Q: The target is the thiamine biosynthesis protein ThiS from Alicyclobacillus: MRIRLNGKDVSLPDGMTLRDLVRQYELDGEPVAIERNGQIVDRQAFEAEVIQDGDVIEMVRFVGGG

The starting binder is an antibody Fv: VH: QVQLQESGPGLVKPSETLSLTCTVSGGSVSSSKSYLGWIRQPPGKGLEWIGSIDSSGSTDYNPSLKSRVTISVDTSKNQFSLKMNSMTAADTAVYYCARPGPDPDEGPVIKDIAILKYWGQGTLVTVSS VL: QSALTQPPSVSGAPGQRVAISCTGSSAGSGGGSFEHWYQQLPRTAPKLLIYGNTFRASGVPDRFSGSQSGTSASLVITGLQPEDEADYFCQSSDFRPPNSVFGTGTKVTVL

Folding the sequences together gives this model.
């Protein structure tokens, strides 16, 4: 499937969750935030949120806060 | 422990240029995740972001101030600088520098948002006609 | 560029819960921003409490918590203590090109 991640086109395997995306970028355990299609996704929901073709995702890490 | 200290003149005449420095001690300005923001607060009022500079020297400015603000870094002096042209009475404020805490580990390549954990004590700048 | 809207003041007795809202202007409101929260004691620099909506800075007690829903963010203080009497500011950061805006500030009074 194809998505737009941080303003860039990215191809991902079908069936990936938002948690899988976080792990692919080696951010598991980091203070990260995700906006999917204009909506901020709760961290507790990352495991349940299956990424869909055409999703627009912003994924960021907060640095130096903690 | 990282400490920040603003320094510069406390009094500026209208139409002149403000020049402030922020000196970093107990840490380096050249770390790969370094970032410094300048923020001001008029007496009795709220906070206003002026702009920021990252470790590469890349700057971002508040659009309302951009035409008269320059932020720079001098790594040899462990200092950041703020210059603001054409000062008026409306620019009277406490000026702060602020930065994120140290991030000792190399992170993955993704979009980072720097969090302003450490703040200087602030310096009052008065613009007197 | 508009400041984020906060109530000018809130108050509570010791041990109570208070909540402070932070909402975007009609021009800048909407999803895609993260809220940070600062405490400012009189004549001192702001102190970071919460970043990225929900993460507590190190050393911040867990009676401080943050949340975000729709175009609004909230800071909640439970078990209110006299030392919590201060000004509180939100700050937003966008996912898109940097556009950092502070809230109007809220004075918390402990009765």
């Amino acid at each position: 499937m194809r998505i737009r991640l941080n303003g860039k086109d990215v191809s991902l395997p079908d069936g990936m969750t938002l948690r899988d995306l976080v792990r692919q970028y080696e951010l598991d355990g980091e203070p990260v935030a995700i906006e999917r299609n204009g909506q901020i996704v709760d961290r507790q929901a990352f495991e349940a949120e299956v990424i869909q073709d055409g999703d627009v995702i912003e994924m960021v890490r907060f640095v130096g806060g903690g | 422990q990282v400490q920040l200290q603003e320094s510069g003149p406390g009094l500026v005449k209208p139409s002149e240029t403000l020049s402030l420095t922020c000196t970093v001690s107990g840490g380096s300005v050249s770390s790969s995740k370094s970032y410094l923001g300048w923020i001001r607060q008029p007496p009795g009022k709220g906070l206003e972001w002026i702009g920021s500079i990252d470790s590469s020297g890349s700057t971002d400015y508040n659009p309302s101030l951009k035409s008269r603000v320059t932020i720079s870094v001098d790594t040899s002096k462990n200092q950041f600088s703020l210059k603001m042209n054409s000062m008026t009475a409306a620019d009277t404020a406490v000026y702060y520098c602020a930065r994120p805490g140290p991030d000792p580990d190399e992170g993955p390549v993704i979009k980072d948002i720097a969090i302003l954990k450490y703040w200087g004590q602030g310096t009052l700048v008065t613009v007197s006609s | 560029q508009s400041a984020l809207t906060q109530p000018p003041s809130v108050s509570g007795a010791p041990g109570q819960r208070v909540a402070i809202s932070c909402t975007g202007s009609s021009a800048g409101s909407g999803g895609g921003s993260f809220e940070h929260w600062y405490q400012q004691l009189p004549r001192t620099a702001p102190k970071l409490l919460i970043y990225g909506n929900t993460f507590r800075a190190s050393g911040v007690p867990d009676r401080f918590s943050g949340s975000q829903s729709g175009t609004s963010a909230s800071l909640v203080i439970t078990g209110l203590q006299p030392e919590d009497e201060a000004d509180y500011f939100c700050q937003s950061s966008d996912f898109r090109p940097p556009n950092s805006v502070f809230g109007t500030g809220t004075k918390v009074t402990v009765l």

Where do they meet?

A: The site centers on the target's strand from E58 to V63 and its tail, G64 to G66. Heavy-chain CDR-H3 pairs with that strand through backbone hydrogen bonds, while the light chain covers target F62 and nearby P31, E35, I40 and R43. Numbering runs sequentially along each chain. All structures and effects described here are computed predictions about the interface, not measurements.

Q: What does the first trial, I to E at heavy-chain position 115, do?

A: It is predicted to destabilize the complex. This CDR-H3 isoleucine rests against target F62, V63 and G65 and forms a backbone hydrogen bond with V63. The variant cannot be placed reliably, but a charge probably suits such a nonpolar patch poorly. Isoleucine stays.

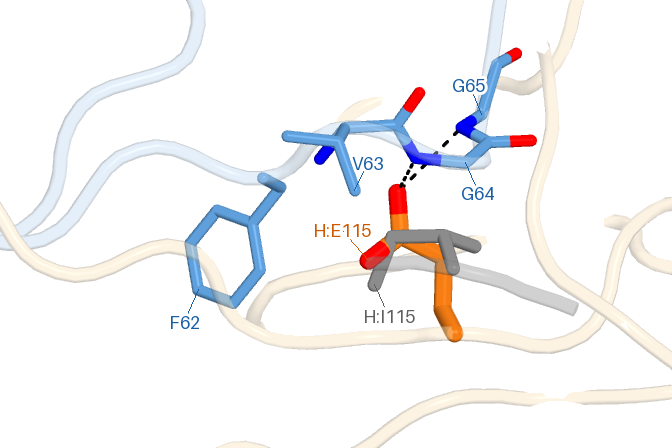
Heavy-chain I to E at position 115, with the old side chain gray, the new one orange and target F62 to G65 blue. In every panel, a dashed line is a polar contact in that particular model; the discussion ignores those that don't recur across predictions.

Q: And P to W at heavy-chain position 108?

A: This change is also predicted to destabilize the complex and is dropped. The CDR-H3 proline lies against target Y25 and L27. Tryptophan may be too bulky, or the loop may need proline's rigidity; without a dependable pose, the cause stays open.

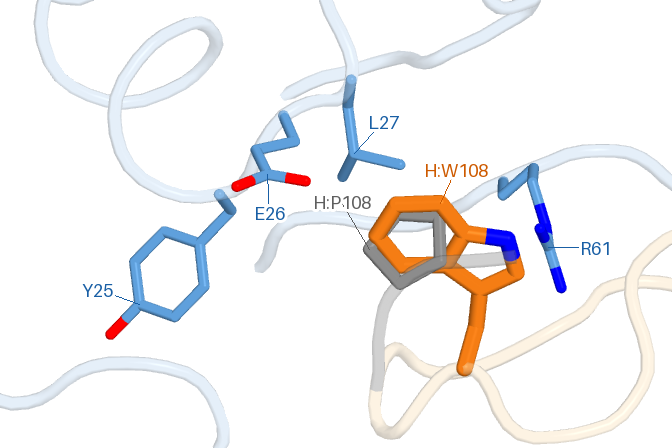
Heavy-chain P to W at position 108, with target Y25, E26, L27 and R61.

Q: What about D to E at heavy-chain position 112?

A: It is predicted to stabilize the complex, giving a new best design so far. Both residues form a salt bridge with target R61 and contact V63. Elsewhere in CDR-H3, heavy-chain D103 gains contact with target V63, so the longer side chain may help indirectly, by letting the loop settle differently.

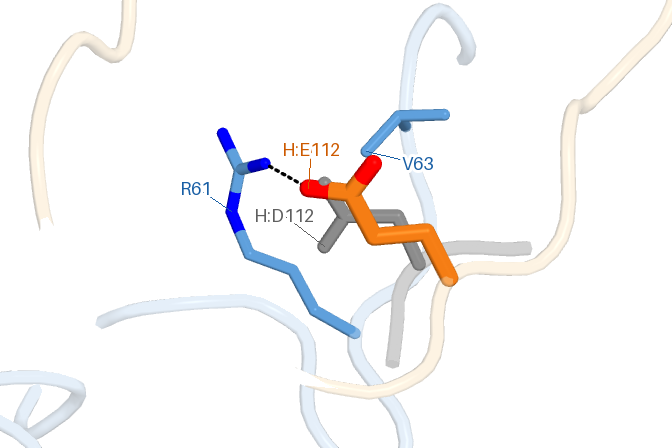
Heavy-chain D to E at position 112, beside target R61 and V63.

Q: How does I to V at heavy-chain position 115 fare?

A: Predicted stability is about the same, so isoleucine remains. Valine loses the packing against target V63 but keeps the backbone hydrogen bond to it, along with the F62 and G65 contacts. A smaller nonpolar side chain seems acceptable where glutamate is not.

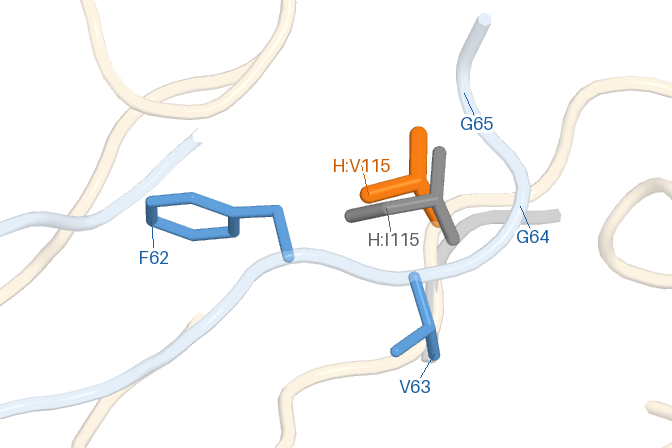
Heavy-chain I to V at position 115, with target F62 to G65.

Q: Suppose that valine comes with I to L at heavy-chain position 113 and F to L at light-chain position 55?

A: Together they are predicted to destabilize the complex greatly, and none is kept. Heavy-chain I113 contacts target V60 and F62 and pairs with the backbone of R61 and V63. Light-chain F55, in CDR-L2, meets target P31, R43 and F62. All three changed positions border F62, so its enclosure may suffer, but the variant's pose is uncertain and no single change can be blamed.

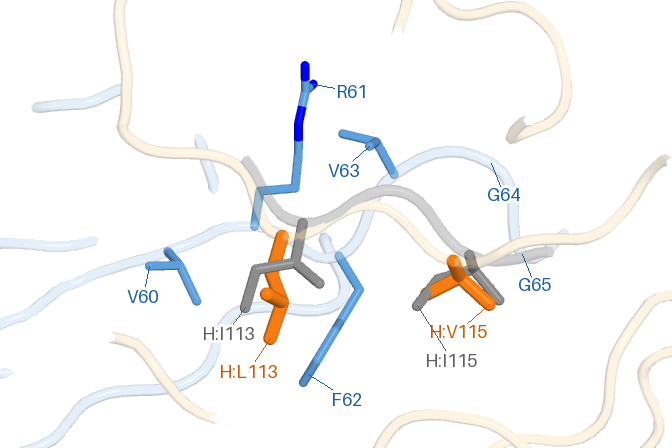
Heavy-chain I to L at position 113 and I to V at position 115, with target V60 to G65.

Q: What happens with A to F at heavy-chain position 114?

A: Phenylalanine is predicted to stabilize the complex and is carried forward. Alanine at this CDR-H3 position hardly reaches target V63, whereas the ring sits against it, plausibly burying more nonpolar surface. Heavy-chain K117 also gains contact with target G65, and light-chain Y51 with target G66.

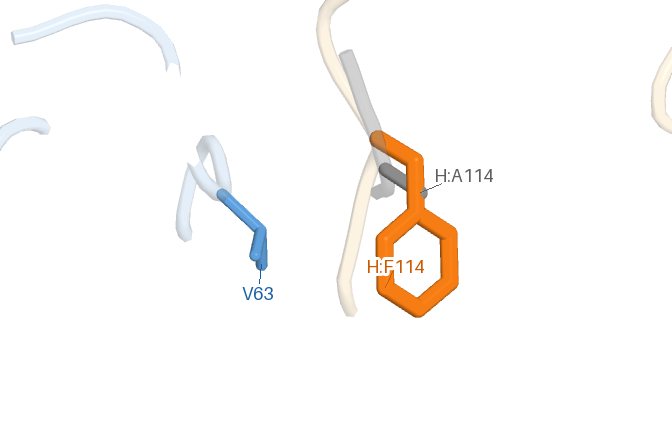
Heavy-chain A to F at position 114, beside target V63.

Q: And K to R at heavy-chain position 111?

A: This is predicted to stabilize the complex and joins the best design so far. The CDR-H3 lysine already contacts target N6, forms a salt bridge with E58 and pairs with the R61 backbone. Arginine keeps all that, adding a hydrogen bond to the N6 backbone and contact with V60. Its broad guanidinium group probably serves several partners at once.

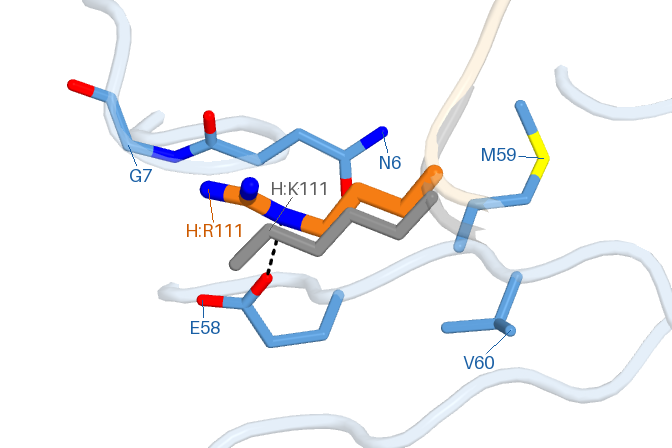
Heavy-chain K to R at position 111, with target N6, G7 and E58 to V60.

Q: What does the same change, K to R, do at heavy-chain position 33?

A: It leaves predicted stability essentially unchanged and is not adopted. Either residue at this CDR-H1 position puts a positive charge near target R61, so any repulsion presumably persists.

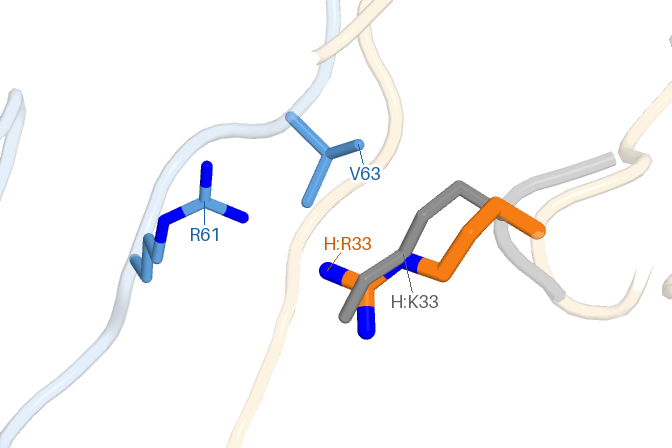
Heavy-chain K to R at position 33, with target R61 and V63.

Q: How about D to S at heavy-chain position 103?

A: The complex is predicted to be about as stable as before, and aspartate stays. It has a salt bridge with target R61, contact with V63 and a hydrogen bond to the G64 backbone, while serine only grazes them. Heavy-chain I110 also loses target M59. A new salt bridge between light-chain R96 and target E58 may offset these losses.

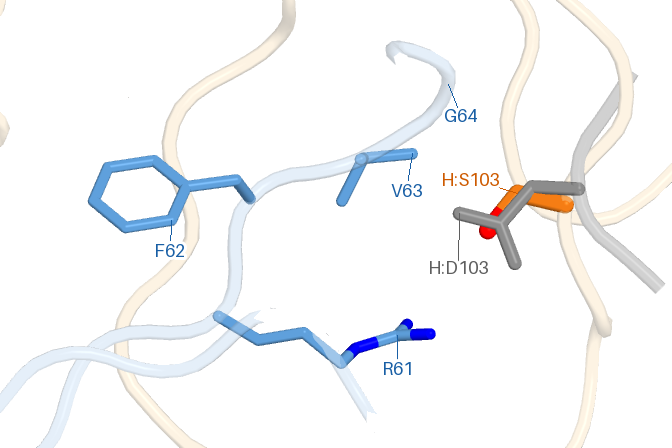
Heavy-chain D to S at position 103, with target R61 to G64.

Q: What comes of G to K at light-chain position 28?

A: No real shift in stability is predicted, so glycine remains. Neither residue at this CDR-L1 position makes lasting contact with the target, which likely leaves the added charge without a partner there.

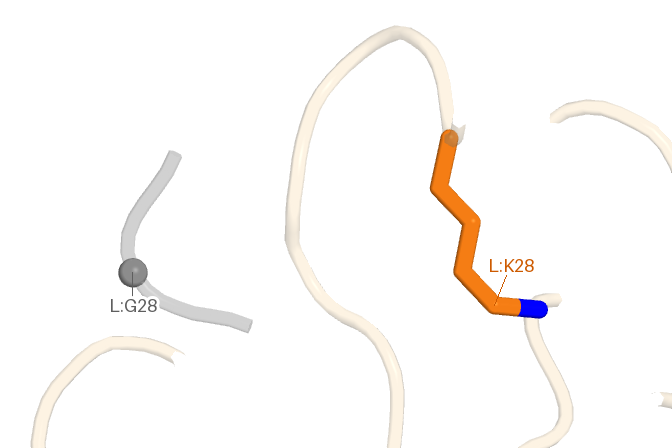
Light-chain G to K at position 28, with the old binder laid onto the new pose and no target residue near enough to draw.

Q: And F to V at light-chain position 55?

A: Valine is predicted to destabilize the complex severely and is discarded. In the best design so far, the ring spans target P31, V32, R43 and F62. Valine holds none of them consistently, and light-chain Y51 loses target P31 and G66 too. This patch appears to need the reach and flat face of a large side chain.

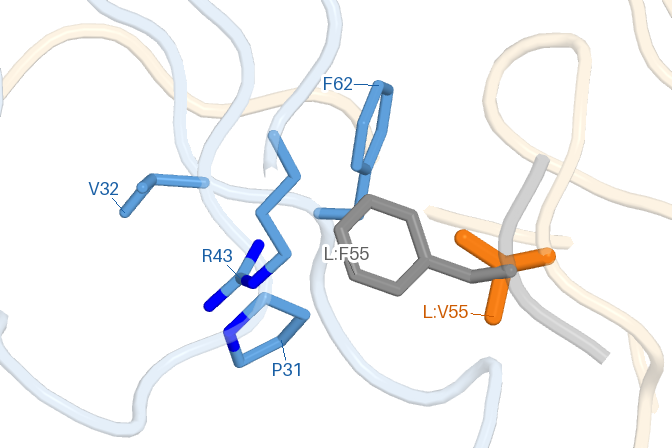
Light-chain F to V at position 55, with target P31, V32, R43 and F62.

Q: What about P to L at heavy-chain position 108, with G to L at light-chain position 52 and N to Q at light-chain position 53?

A: The combination is predicted to destabilize the complex greatly and is set aside. Beforehand, the proline contacts target Y25, while the CDR-L2 glycine and asparagine just brush target F62 and I40, respectively. Larger residues might crowd the interface, but the variant has no trustworthy pose and the trial does not separate the changes.

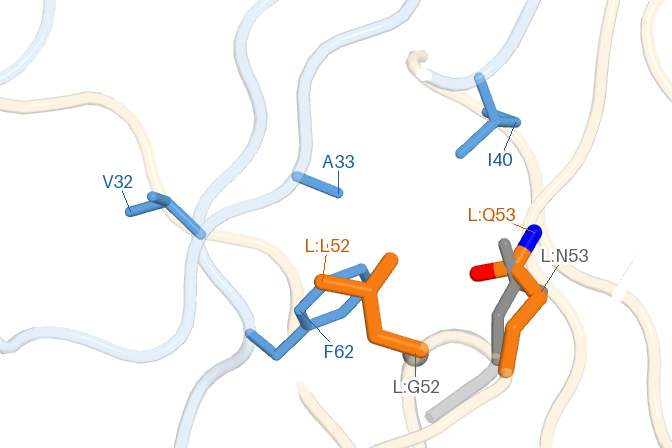
Light-chain G to L at position 52 and N to Q at position 53, laid onto the earlier design's pose, with target V32, A33, I40 and F62.

Q: How does P to L at heavy-chain position 100 turn out?

A: It is predicted to destabilize the complex strongly, so this CDR-H3 proline stays. Proline fits against target G64, whereas leucine only skims V63 to G65. Heavy-chain R111 also loses target V60, and light-chain G32 its hydrogen bond to target E35. Such scattered losses suggest that proline helps set the loop's shape and how the target sits.

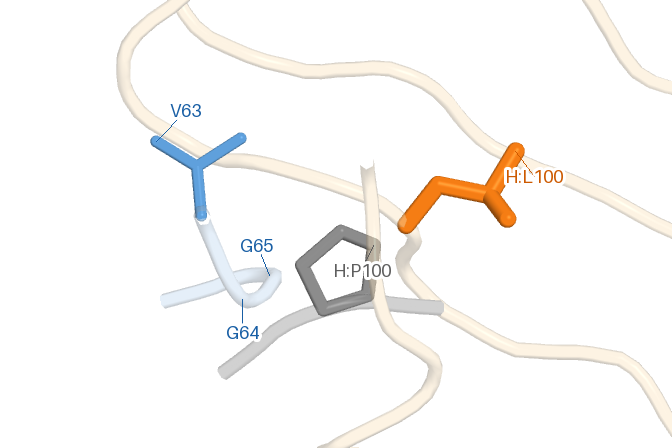
Heavy-chain P to L at position 100, with target V63, G64 and G65.

Q: What if the charge is reversed, E to K at heavy-chain position 112?

A: Predicted stability hardly moves, and glutamate is retained. Lysine gives up the salt bridge with target R61 but still contacts V63. Meanwhile heavy-chain R111 gains a backbone hydrogen bond with target M59, and heavy-chain K33 is no longer near target R61. These shifts may compensate, making the salt bridge dispensable.

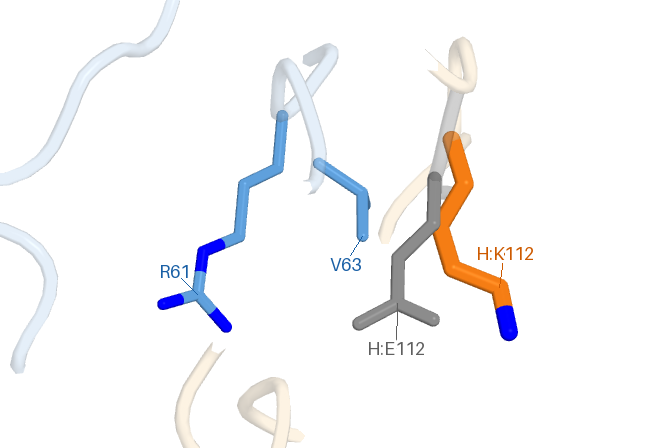
Heavy-chain E to K at position 112, beside target R61 and V63.

Q: Now take I to K at heavy-chain position 110, G to T at light-chain position 32 and T to I at light-chain position 54. What follows?

A: The set is predicted to stabilize the complex, and all three are kept. In CDR-L1, threonine trades glycine's backbone hydrogen bond to target E35 for packing against E35 and I40. In CDR-L2, isoleucine reaches target R43, where threonine has no consistent contact. The CDR-H3 lysine gives up target Y25, L27, M59 and V60 and merely brushes N6, and light-chain S58 loses a hydrogen bond to target G66. The new light-chain packing may outweigh the losses, though no change is tested alone.

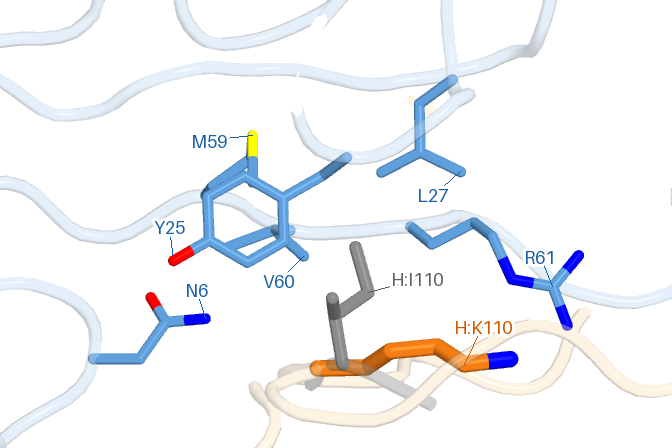
Heavy-chain I to K at position 110, with target N6, Y25, L27 and M59 to R61.

Q: And K to S at heavy-chain position 117?

A: That is predicted to destabilize the complex, so lysine stays. The CDR-H3 lysine makes only glancing contact with target G64 to G66. Serine adds a hydrogen bond to the G64 backbone, and light-chain Y51 gains one to target G66. The contacts do not explain this outcome.

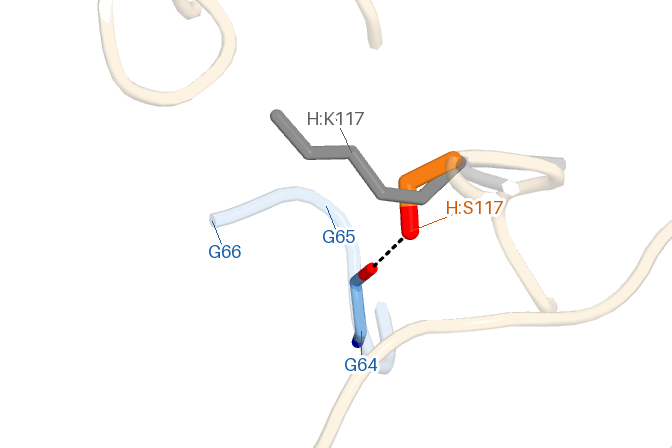
Heavy-chain K to S at position 117, with target G64, G65 and G66.

Q: What does G to V at heavy-chain position 101 do?

A: It is predicted to destabilize the complex greatly and is not kept. Valine preserves this CDR-H3 glycine's backbone hydrogen bond with target G64 and adds packing there. However, light-chain T32, L48 and Y51 lose target I40, G65 and G66, respectively. The added side chain may nudge the target away from the light chain.

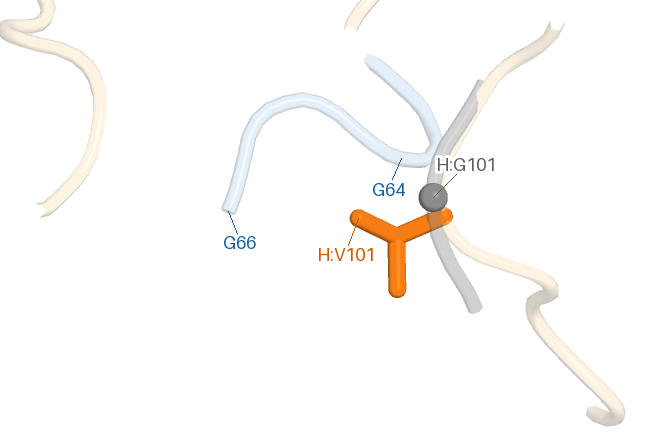
Heavy-chain G to V at position 101, with target G64 and G66.

Q: Which design is best overall?

A: It carries heavy-chain I to K at position 110, K to R at 111, D to E at 112 and A to F at 114, plus light-chain G to T at 32 and T to I at 54. Together these are predicted to stabilize the complex greatly relative to the start, with moderate confidence in the modelled interface.

Its sequence is: VH: QVQLQESGPGLVKPSETLSLTCTVSGGSVSSSKSYLGWIRQPPGKGLEWIGSIDSSGSTDYNPSLKSRVTISVDTSKNQFSLKMNSMTAADTAVYYCARPGPDPDEGPVKREIFILKYWGQGTLVTVSS VL: QSALTQPPSVSGAPGQRVAISCTGSSAGSGGTSFEHWYQQLPRTAPKLLIYGNIFRASGVPDRFSGSQSGTSASLVITGLQPEDEADYFCQSSDFRPPNSVFGTGTKVTVL

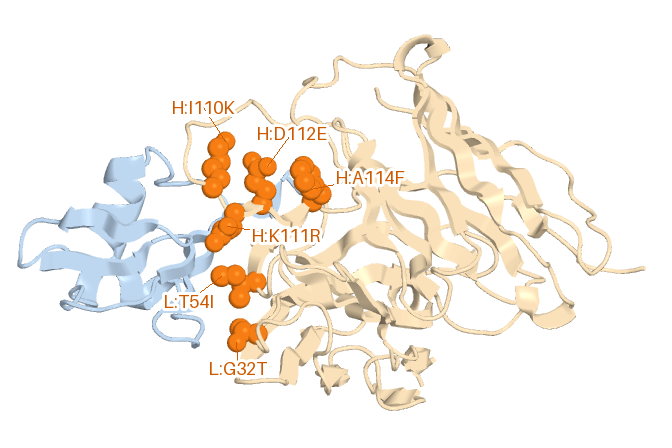
The whole final complex, with the target pale blue, the binder pale orange and side chains that differ from the start as orange spheres.

Q: So what does this target want from a binder?

A: The predictions favor a CDR-H3 that pairs with the backbone of target R61 and V63 and surrounds that strand with nonpolar side chains: isoleucine at heavy-chain 113, phenylalanine at 114, and isoleucine or valine at 115. They also favor arginine at heavy-chain 111, reaching target N6 and E58, and phenylalanine at light-chain 55, spanning target P31 to F62 across the fold. Light-chain T32 and I54 with heavy-chain K110 are favored as a group. Glutamate or lysine serves at heavy-chain 112, and either salt bridge to target R61 can be lost singly at little predicted cost.

They argue against glutamate at heavy-chain 115, tryptophan at 108, serine at 117 and a small side chain at light-chain 55. Beside the target's glycine tail, they favor keeping heavy-chain P100 and G101 and avoiding bulkier replacements.